Nanobody design against a Streptomyces phosphopantetheine-binding protein

The target is a phosphopantetheine-binding protein from Streptomyces, or possibly one domain of it.

Target sequence: MQSELDVMEKKIAALWAEALGLDSVAGDEDFFDLGGTSITAIRLLPEIAEEFGVEPSIGVIFDHPTAREMAAALAELGAEAGV

The site spans short stretches of helix and neighbouring loops, mixing hydrophobic and acidic side chains. The binder is a 126-residue nanobody with three binding loops, CDR1 to CDR3.

Starting design: QVQLVESGGGLVQAGDSLRLSCAASGRTVNSYFAGWFRQALGKEREFVAVITLKIERAYYTDSVKGRFTISRDNAKNTVYLQMNSLKPEDTAVYYCARDEGGIAGPYYSENGYDYWGQGTQVTVSS

Folding the sequences together gives this model.
Amino acid sequence: MQSELDVMEKKIAALWAEALGLDSVAGDEDFFDLGGTSITAIRLLPEIAEEFGVEPSIGVIFDHPTAREMAAALAELGAEAGV
Amino acid sequence: QVQLVESGGGLVQAGDSLRLSCAASGRTVNSYFAGWFRQALGKEREFVAVITLKIERAYYTDSVKGRFTISRDNAKNTVYLQMNSLKPEDTAVYYCARDEGGIAGPYYSENGYDYWGQGTQVTVSS
Repeated sequence: MQSELDVMEKKIAALWAEALGLDSVAGDEDFFDLGGTSITAIRLLPEIAEEFGVEPSIGVIFDHPTAREMAAALAELGAEAGV
Repeated sequence: QVQLVESGGGLVQAGDSLRLSCAASGRTVNSYFAGWFRQALGKEREFVAVITLKIERAYYTDSVKGRFTISRDNAKNTVYLQMNSLKPEDTAVYYCARDEGGIAGPYYSENGYDYWGQGTQVTVSS
């Protein structure tokens, strides 16, 4: 569902903004261009798992480095927006 | 033990092209990023380009965008830097780098990478 993916994208972007110390993150901005590292990615994994009810590996961020891409990947793992 | 070996450097004229290669050998490397830094005489080593090894997403410093292309061949454990429209300011020793299990800092910071080659000289004359 496109609207559910849009909601997931915004939630992921908000988690990234908080982890990276930014005011906001756009859905097409690259986690690593924004200063993301393996350390910040590891810290995000439990938050993603709690928010979306899935247990992604760290590879999810490396393979899907925008919030838009990650939302699609998490949905394929069975994640839902939780709204 | 992991070894990175650069090749393809040399002396060329401005406007010429060169292709650098970086072959990884030794034990299997669990790298997510591989790329290139360079150091001109009397300057600090600076980021040039890096590529993610699984999805092949490339990141470049601004001064090389549109002129340099990074690519990889995972079957050969090799990363390439195609350098077109070379300029005298591209003169430097070019080092390849890879992480082990993820970058420890931003992709443009040398501190994020665990393995380094010994470098290959690129000299661009006017």

All structures and binding effects here are computed, not measured. Numbering runs sequentially along each chain, without an antibody scheme. Every change is made in the binder, starting from the best design so far, called the parent sequence. A variant replaces the parent only if it is predicted to do better.

1. Problem: The binder's F33, in CDR1, packs against target F32 and F62. Is F33V predicted to strengthen the binder's hold on the target? Solution: No, predicted binding gets much weaker, and the variant cannot be placed reliably. Valine is probably too short to replace a ring that meets two other aromatic rings.

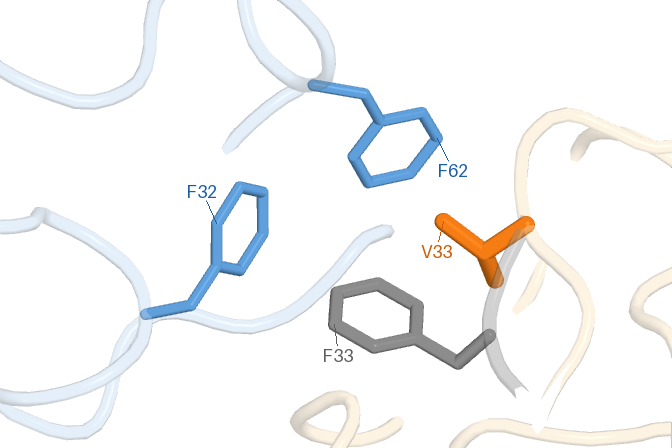
F33V beside target F32 and F62, with the old side chain gray, the new one orange and target residues blue. Each close-up shows one of several predicted models, with close polar atoms joined by dashes; some don't hold up in repeat predictions, and the text doesn't count them.

2. Problem: In CDR2, I55 rests on target D63 and P65, while Y59 hydrogen-bonds to target D30 and packs on target D30, F32 and D33. In CDR3, I103 hydrogen-bonds through its backbone to target S38. Characterise the predicted outcome of I55H/Y59A/I103P. Solution: Severely impaired binding is predicted, with no dependable pose. Alanine removes the tyrosine's ring and hydroxyl, and proline has no backbone NH to donate, but any of the three changes could be responsible.

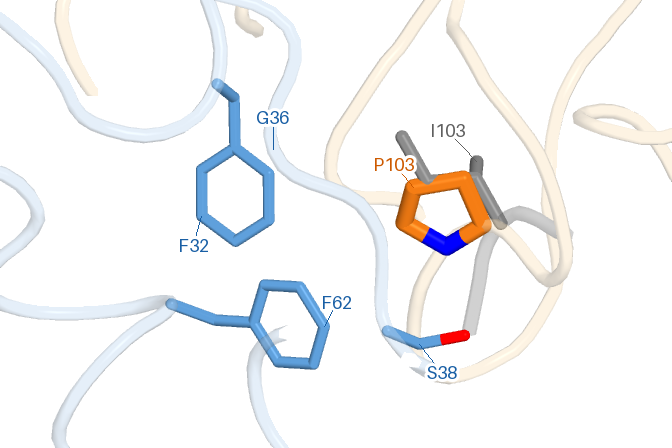
I103P with target F32, G36, S38 and F62.

3. Problem: The binder's F33 meets both target phenylalanines, K54 in CDR2 forms a salt bridge with target D63, and G105 in CDR3 grazes target T37. Would F33I/K54R/G105I bind weaker or stronger than the parent sequence? Solution: Far weaker, the prediction says, and no clear complex emerges. Arginine keeps the positive charge, so the lost ring or the bulk replacing glycine seems a likelier cause.

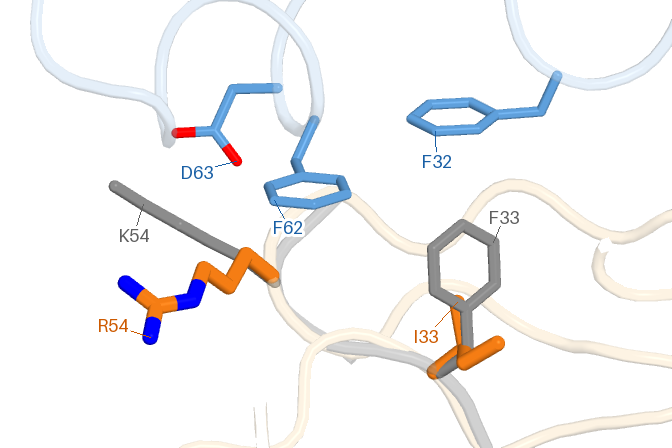
F33I and K54R laid onto the parent's pose, near target F32, F62 and D63.

4. Problem: The binder's K54 packs against and pairs with target D63, while E56 in CDR2 and S109 in CDR3 make no lasting target contact. Does K54N/E56P/S109N hurt predicted binding? Solution: No, it helps, and this variant becomes the parent sequence. N54 only brushes target D63, and P56 and N109 make no steady contact, so the contacts do not explain the gain. Proline may stiffen CDR2, or losing glutamate may ease repulsion from the acidic site, but no change is tested alone.

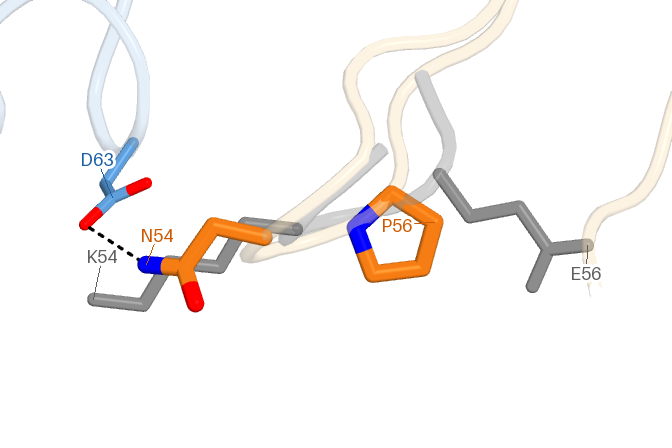
K54N and E56P with target D63.

5. Problem: The binder's I55 lies against target D63. In CDR3, A104 skims target T37, and Y107 packs on target F32 and D33, hydrogen-bonding to the latter. With I55N/A104Y/Y107K, would the complex be more or less stable? Solution: Much less stable, by prediction, with no trustworthy pose. Lysine could in principle pair with an aspartate, but it lacks tyrosine's flat packing face. A polar residue at 55 or crowding at 104 may also contribute.

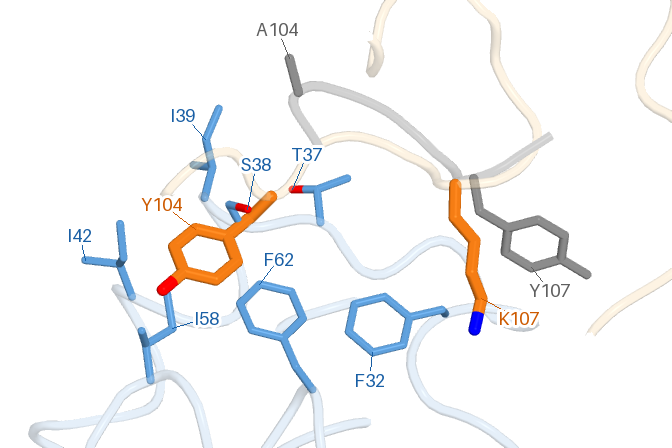
Y107K and A104Y laid onto the parent's pose, near target F32, T37, S38, I39 and F62.

6. Problem: The binder's Y32, in CDR1, leans on target F62, and Y59 hydrogen-bonds to target D30. Its I103 touches target F32 and makes backbone bonds to target S38. Rank Y32V/Y59F/I103R against the parent sequence: which binds more strongly? Solution: The parent, by a wide predicted margin, and the variant's position is unresolved. It loses a ring, loses a bonding hydroxyl and puts charge by a hydrophobic patch, any of which could be costly.

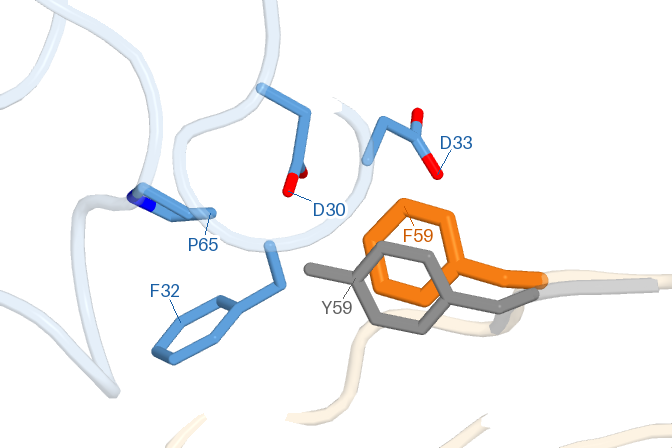
Y59F laid onto the parent's pose, with target D30, F32, D33 and P65.

7. Problem: In CDR2, T52 just reaches target F62, and in CDR3, G102 lightly touches target S38 and F62. Does T52N/G102L strengthen the binder's hold? Solution: Yes, it strengthens predicted binding, and both changes enter the parent sequence. N52 hydrogen-bonds to the backbone of target F62, and L102 packs on target S38. The binder's I55 also gains contact with target P65, and its I103 with target F62. The new hydrogen bond may steady CDR2, though this trial cannot divide the credit.

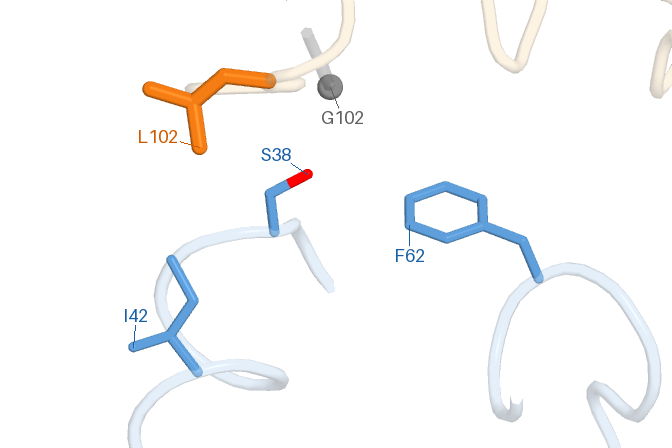
G102L with target S38, I42 and F62.

8. Problem: The binder's F33 still sits against target F32 and F62. Characterise the predicted outcome of F33W. Solution: Binding is expected to be heavily impaired, and no convincing pose is found. Since both smaller valine and larger tryptophan do badly, the space probably suits phenylalanine's particular size and shape.

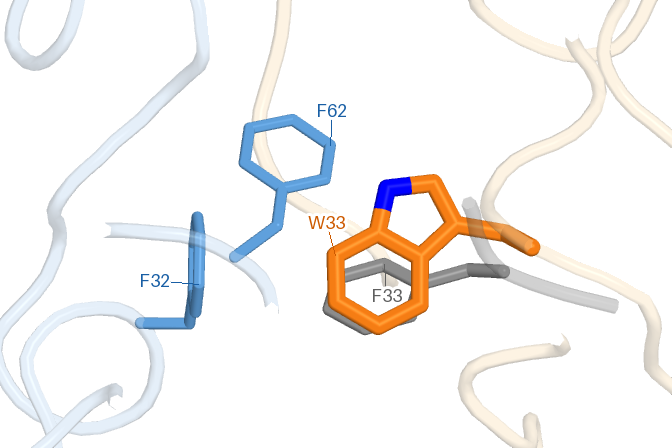
F33W beside target F32 and F62.

9. Problem: The binder's Y59 bonds to target D30 and packs on target D30 and D33. Its I103 bonds to target S38 and packs on target F62. Would Y59L/I103F bind weaker or stronger than the parent sequence? Solution: Most likely far weaker, as the prediction settles on no pose. Both side chains are hydrophobic, but leucine cannot hydrogen-bond to aspartate, and a rigid ring may not fit where isoleucine does.

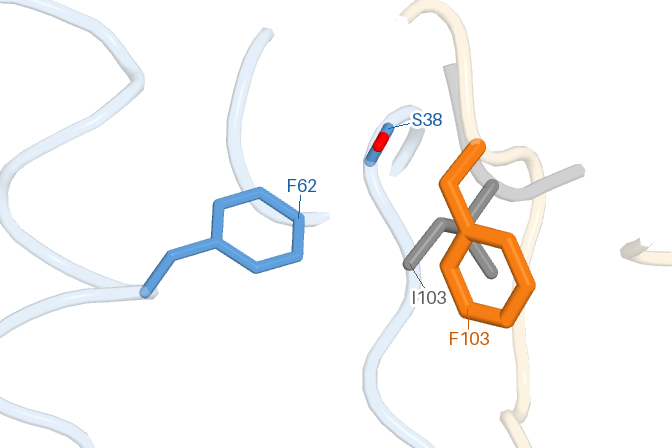
I103F laid onto the parent's pose, with target S38 and F62.

10. Problem: In CDR2, R57 forms salt bridges with target D30 and E69 and touches target P65. The binder's L102 rests on target S38. Does R57N/L102V hurt predicted binding? Solution: Yes, badly, leaving the binder's placement uncertain. Short, neutral asparagine cannot replace a charge spanning two carboxylates. That is a plausible cause, although the valine's share is unknown.

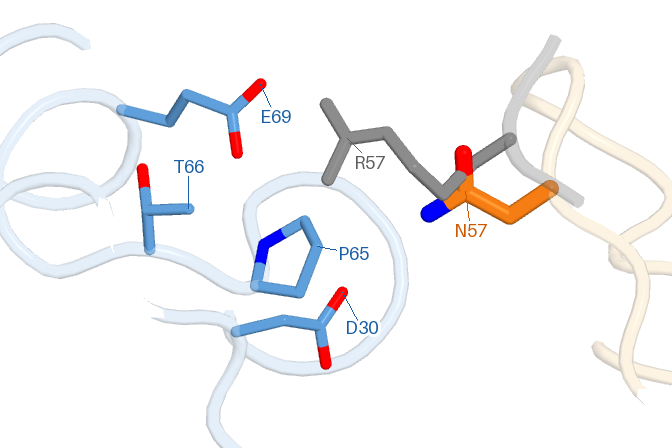
R57N with target D30, P65, T66 and E69.

11. Problem: The binder's I55 covers target D63 and P65. If I55T went in, would the complex be more or less stable? Solution: Less stable, according to the prediction. T55 keeps target D63 but loses target P65. The binder's N54 loses a hydrogen bond that it makes to target D63 in the parent, and L102 leaves target S38, although P106 gains target G35. Smaller and more polar, threonine probably covers the proline ring less well.

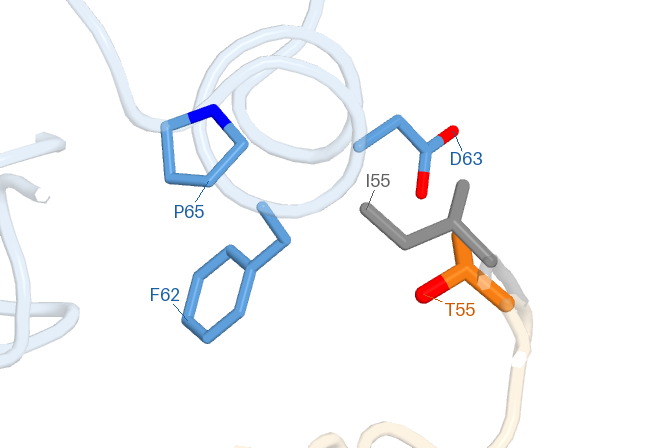
I55T with target F62, D63 and P65.

12. Problem: The binder's I55 packs on target D63 and P65, and its G105 sits at the edge of target T37. Rank I55T/G105N against the parent sequence. Solution: The parent is predicted to bind far more strongly. T55 again misses target P65, and N105 only grazes target T37, while the binder's A104 gains target I39 and its P106 gains target T37. The drop exceeds that for I55T alone, pointing to an added cost from G105N. The contacts do not explain it, but the loop may need glycine's backbone freedom.

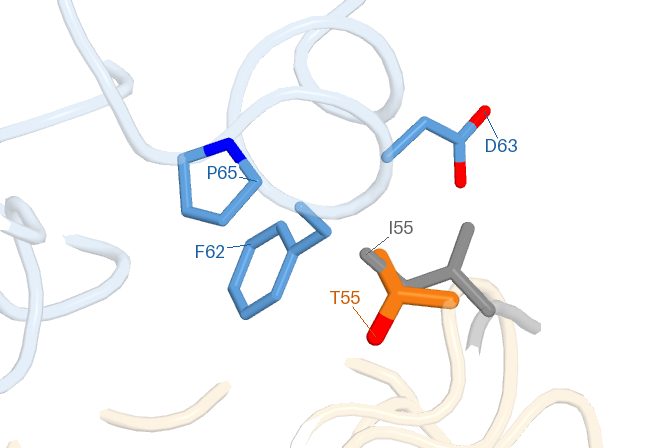
I55T in this variant, with target F62, D63 and P65.

13. Problem: The binder's L102 packs against target S38. Does L102G strengthen its hold on the target? Solution: Yes, predicted binding strengthens, and this becomes the parent sequence. G102 only skims target S38 and F62, but the binder's I103 now packs on target F32 and its P106 on target T37. Glycine may let CDR3 settle more closely. The reversal also indicates that the gain in trial 7 came from T52N.

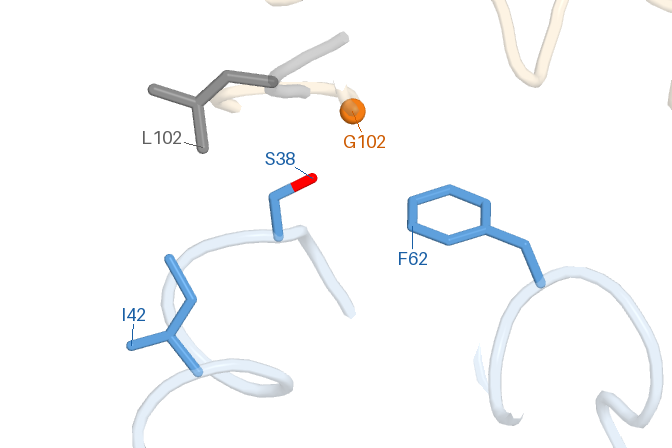
L102G with target S38, I42 and F62.

14. Problem: The binder's I103 packs on target F32 and F62 while its backbone bonds to target S38. Characterise the predicted outcome of I103E. Solution: Greatly impaired binding is predicted, without a reliable pose. Glutamate could still make the backbone bonds, so the likely trouble is a negative charge against two aromatic rings on an already acidic surface.

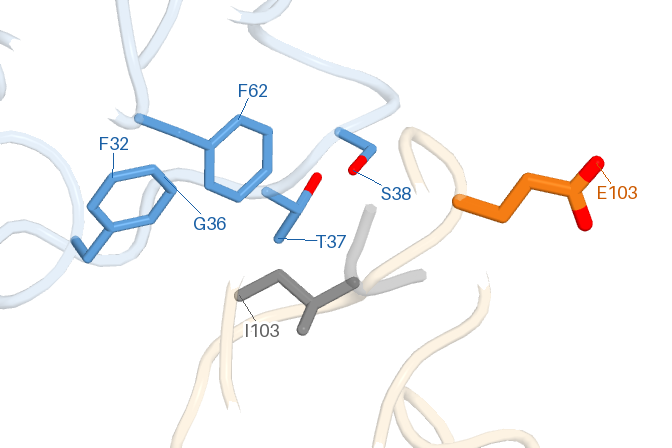
I103E laid onto the parent's pose, with target F32, G36, T37, S38 and F62.

15. Problem: The binder's I55 contacts target D63 and P65, and G101 in CDR3 has only slight contact with target S38. Would I55D/G101I bind weaker or stronger than the parent sequence? Solution: Much weaker is the expectation, and no firm pose appears. Aspartate would give up hydrophobic packing and face the like charge of target D63. Isoleucine at 101 may also restrict the loop.

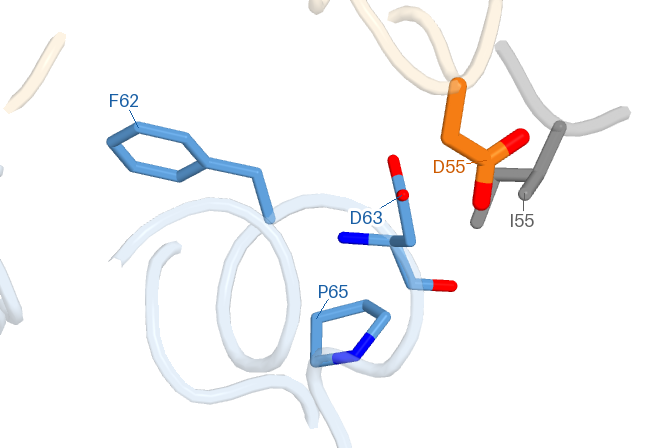
I55D with target F62, D63 and P65.

16. Problem: The binder's R57 bridges target D30 and E69. Its Y107 packs on target F32 and D33 and hydrogen-bonds to that aspartate. Does R57I/Y107F hurt predicted binding? Solution: Yes, severely, and the complex is poorly defined. Each change removes a partner for target carboxylates, one a positive charge and the other a hydroxyl, so either could account for the loss.

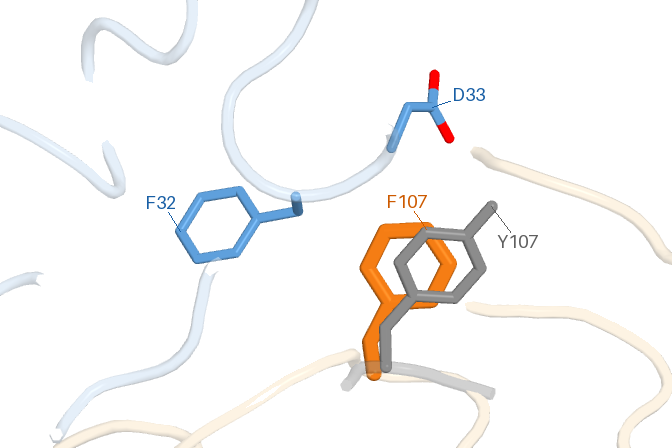
Y107F laid onto the parent's pose, with target F32 and D33.

17. Problem: The binder's F33 packs on target F32 and F62, N54 hydrogen-bonds to target D63, and G102 brushes target S38 and F62. With F33L/N54D/G102R, would the complex be more or less stable? Solution: Far less stable in the prediction, with no credible pose. Losing the ring at 33, setting aspartate against aspartate and adding bulk at 102 are all plausible causes that this trial cannot separate.

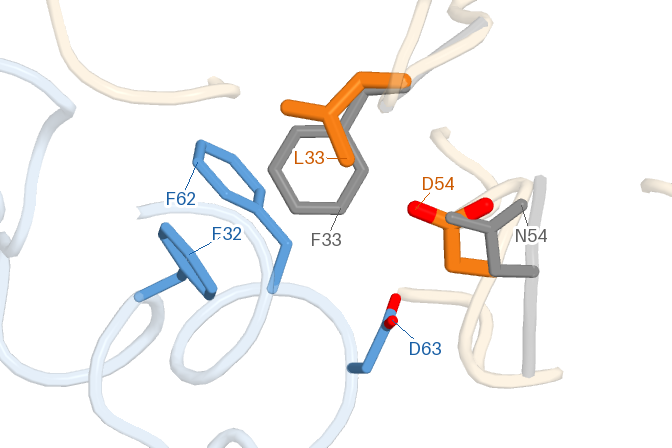
F33L and N54D laid onto the parent's pose, near target F32, F62 and D63.

The best design is the one from trial 13, carrying T52N/K54N/E56P/S109N. It is predicted to bind far better than the starting design, though its modelled interface is only moderately certain.

Final design: QVQLVESGGGLVQAGDSLRLSCAASGRTVNSYFAGWFRQALGKEREFVAVINLNIPRAYYTDSVKGRFTISRDNAKNTVYLQMNSLKPEDTAVYYCARDEGGIAGPYYNENGYDYWGQGTQVTVSS

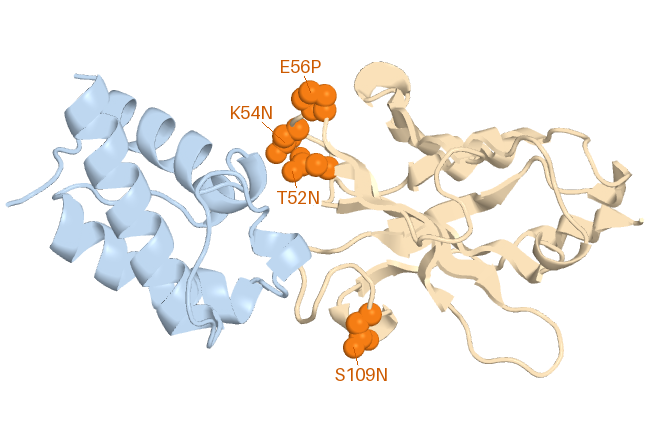
The whole final complex, with the target pale blue, the binder pale orange and side chains that differ from the start as orange spheres.

The predictions favor a closely fitted hydrophobic centre over target F32 and F62, supplied by the binder's F33 and I103 and flanked by its Y32. The backbone of that I103 also bonds to target S38. Around this centre, they favor partners for the target's acids: binder R57 for target D30 and E69, binder Y59 for target D30, and binder Y107 for target D33. The support for these three and for binder Y32 comes only from contacts and combined changes.

In CDR2, the predictions favor N52 to bond with the backbone of target F62, and I55 to cover target D63 and P65. Binder N54 bonds to target D63, so a salt bridge there seems unnecessary, though its benefit is inseparable from E56P and S109N. In CDR3, they favor glycine at 102 and probably at 105. They argue against resizing binder F33, putting a charge at 103, making 55 smaller and polar, or adding bulk to CDR3 merely to gain a contact.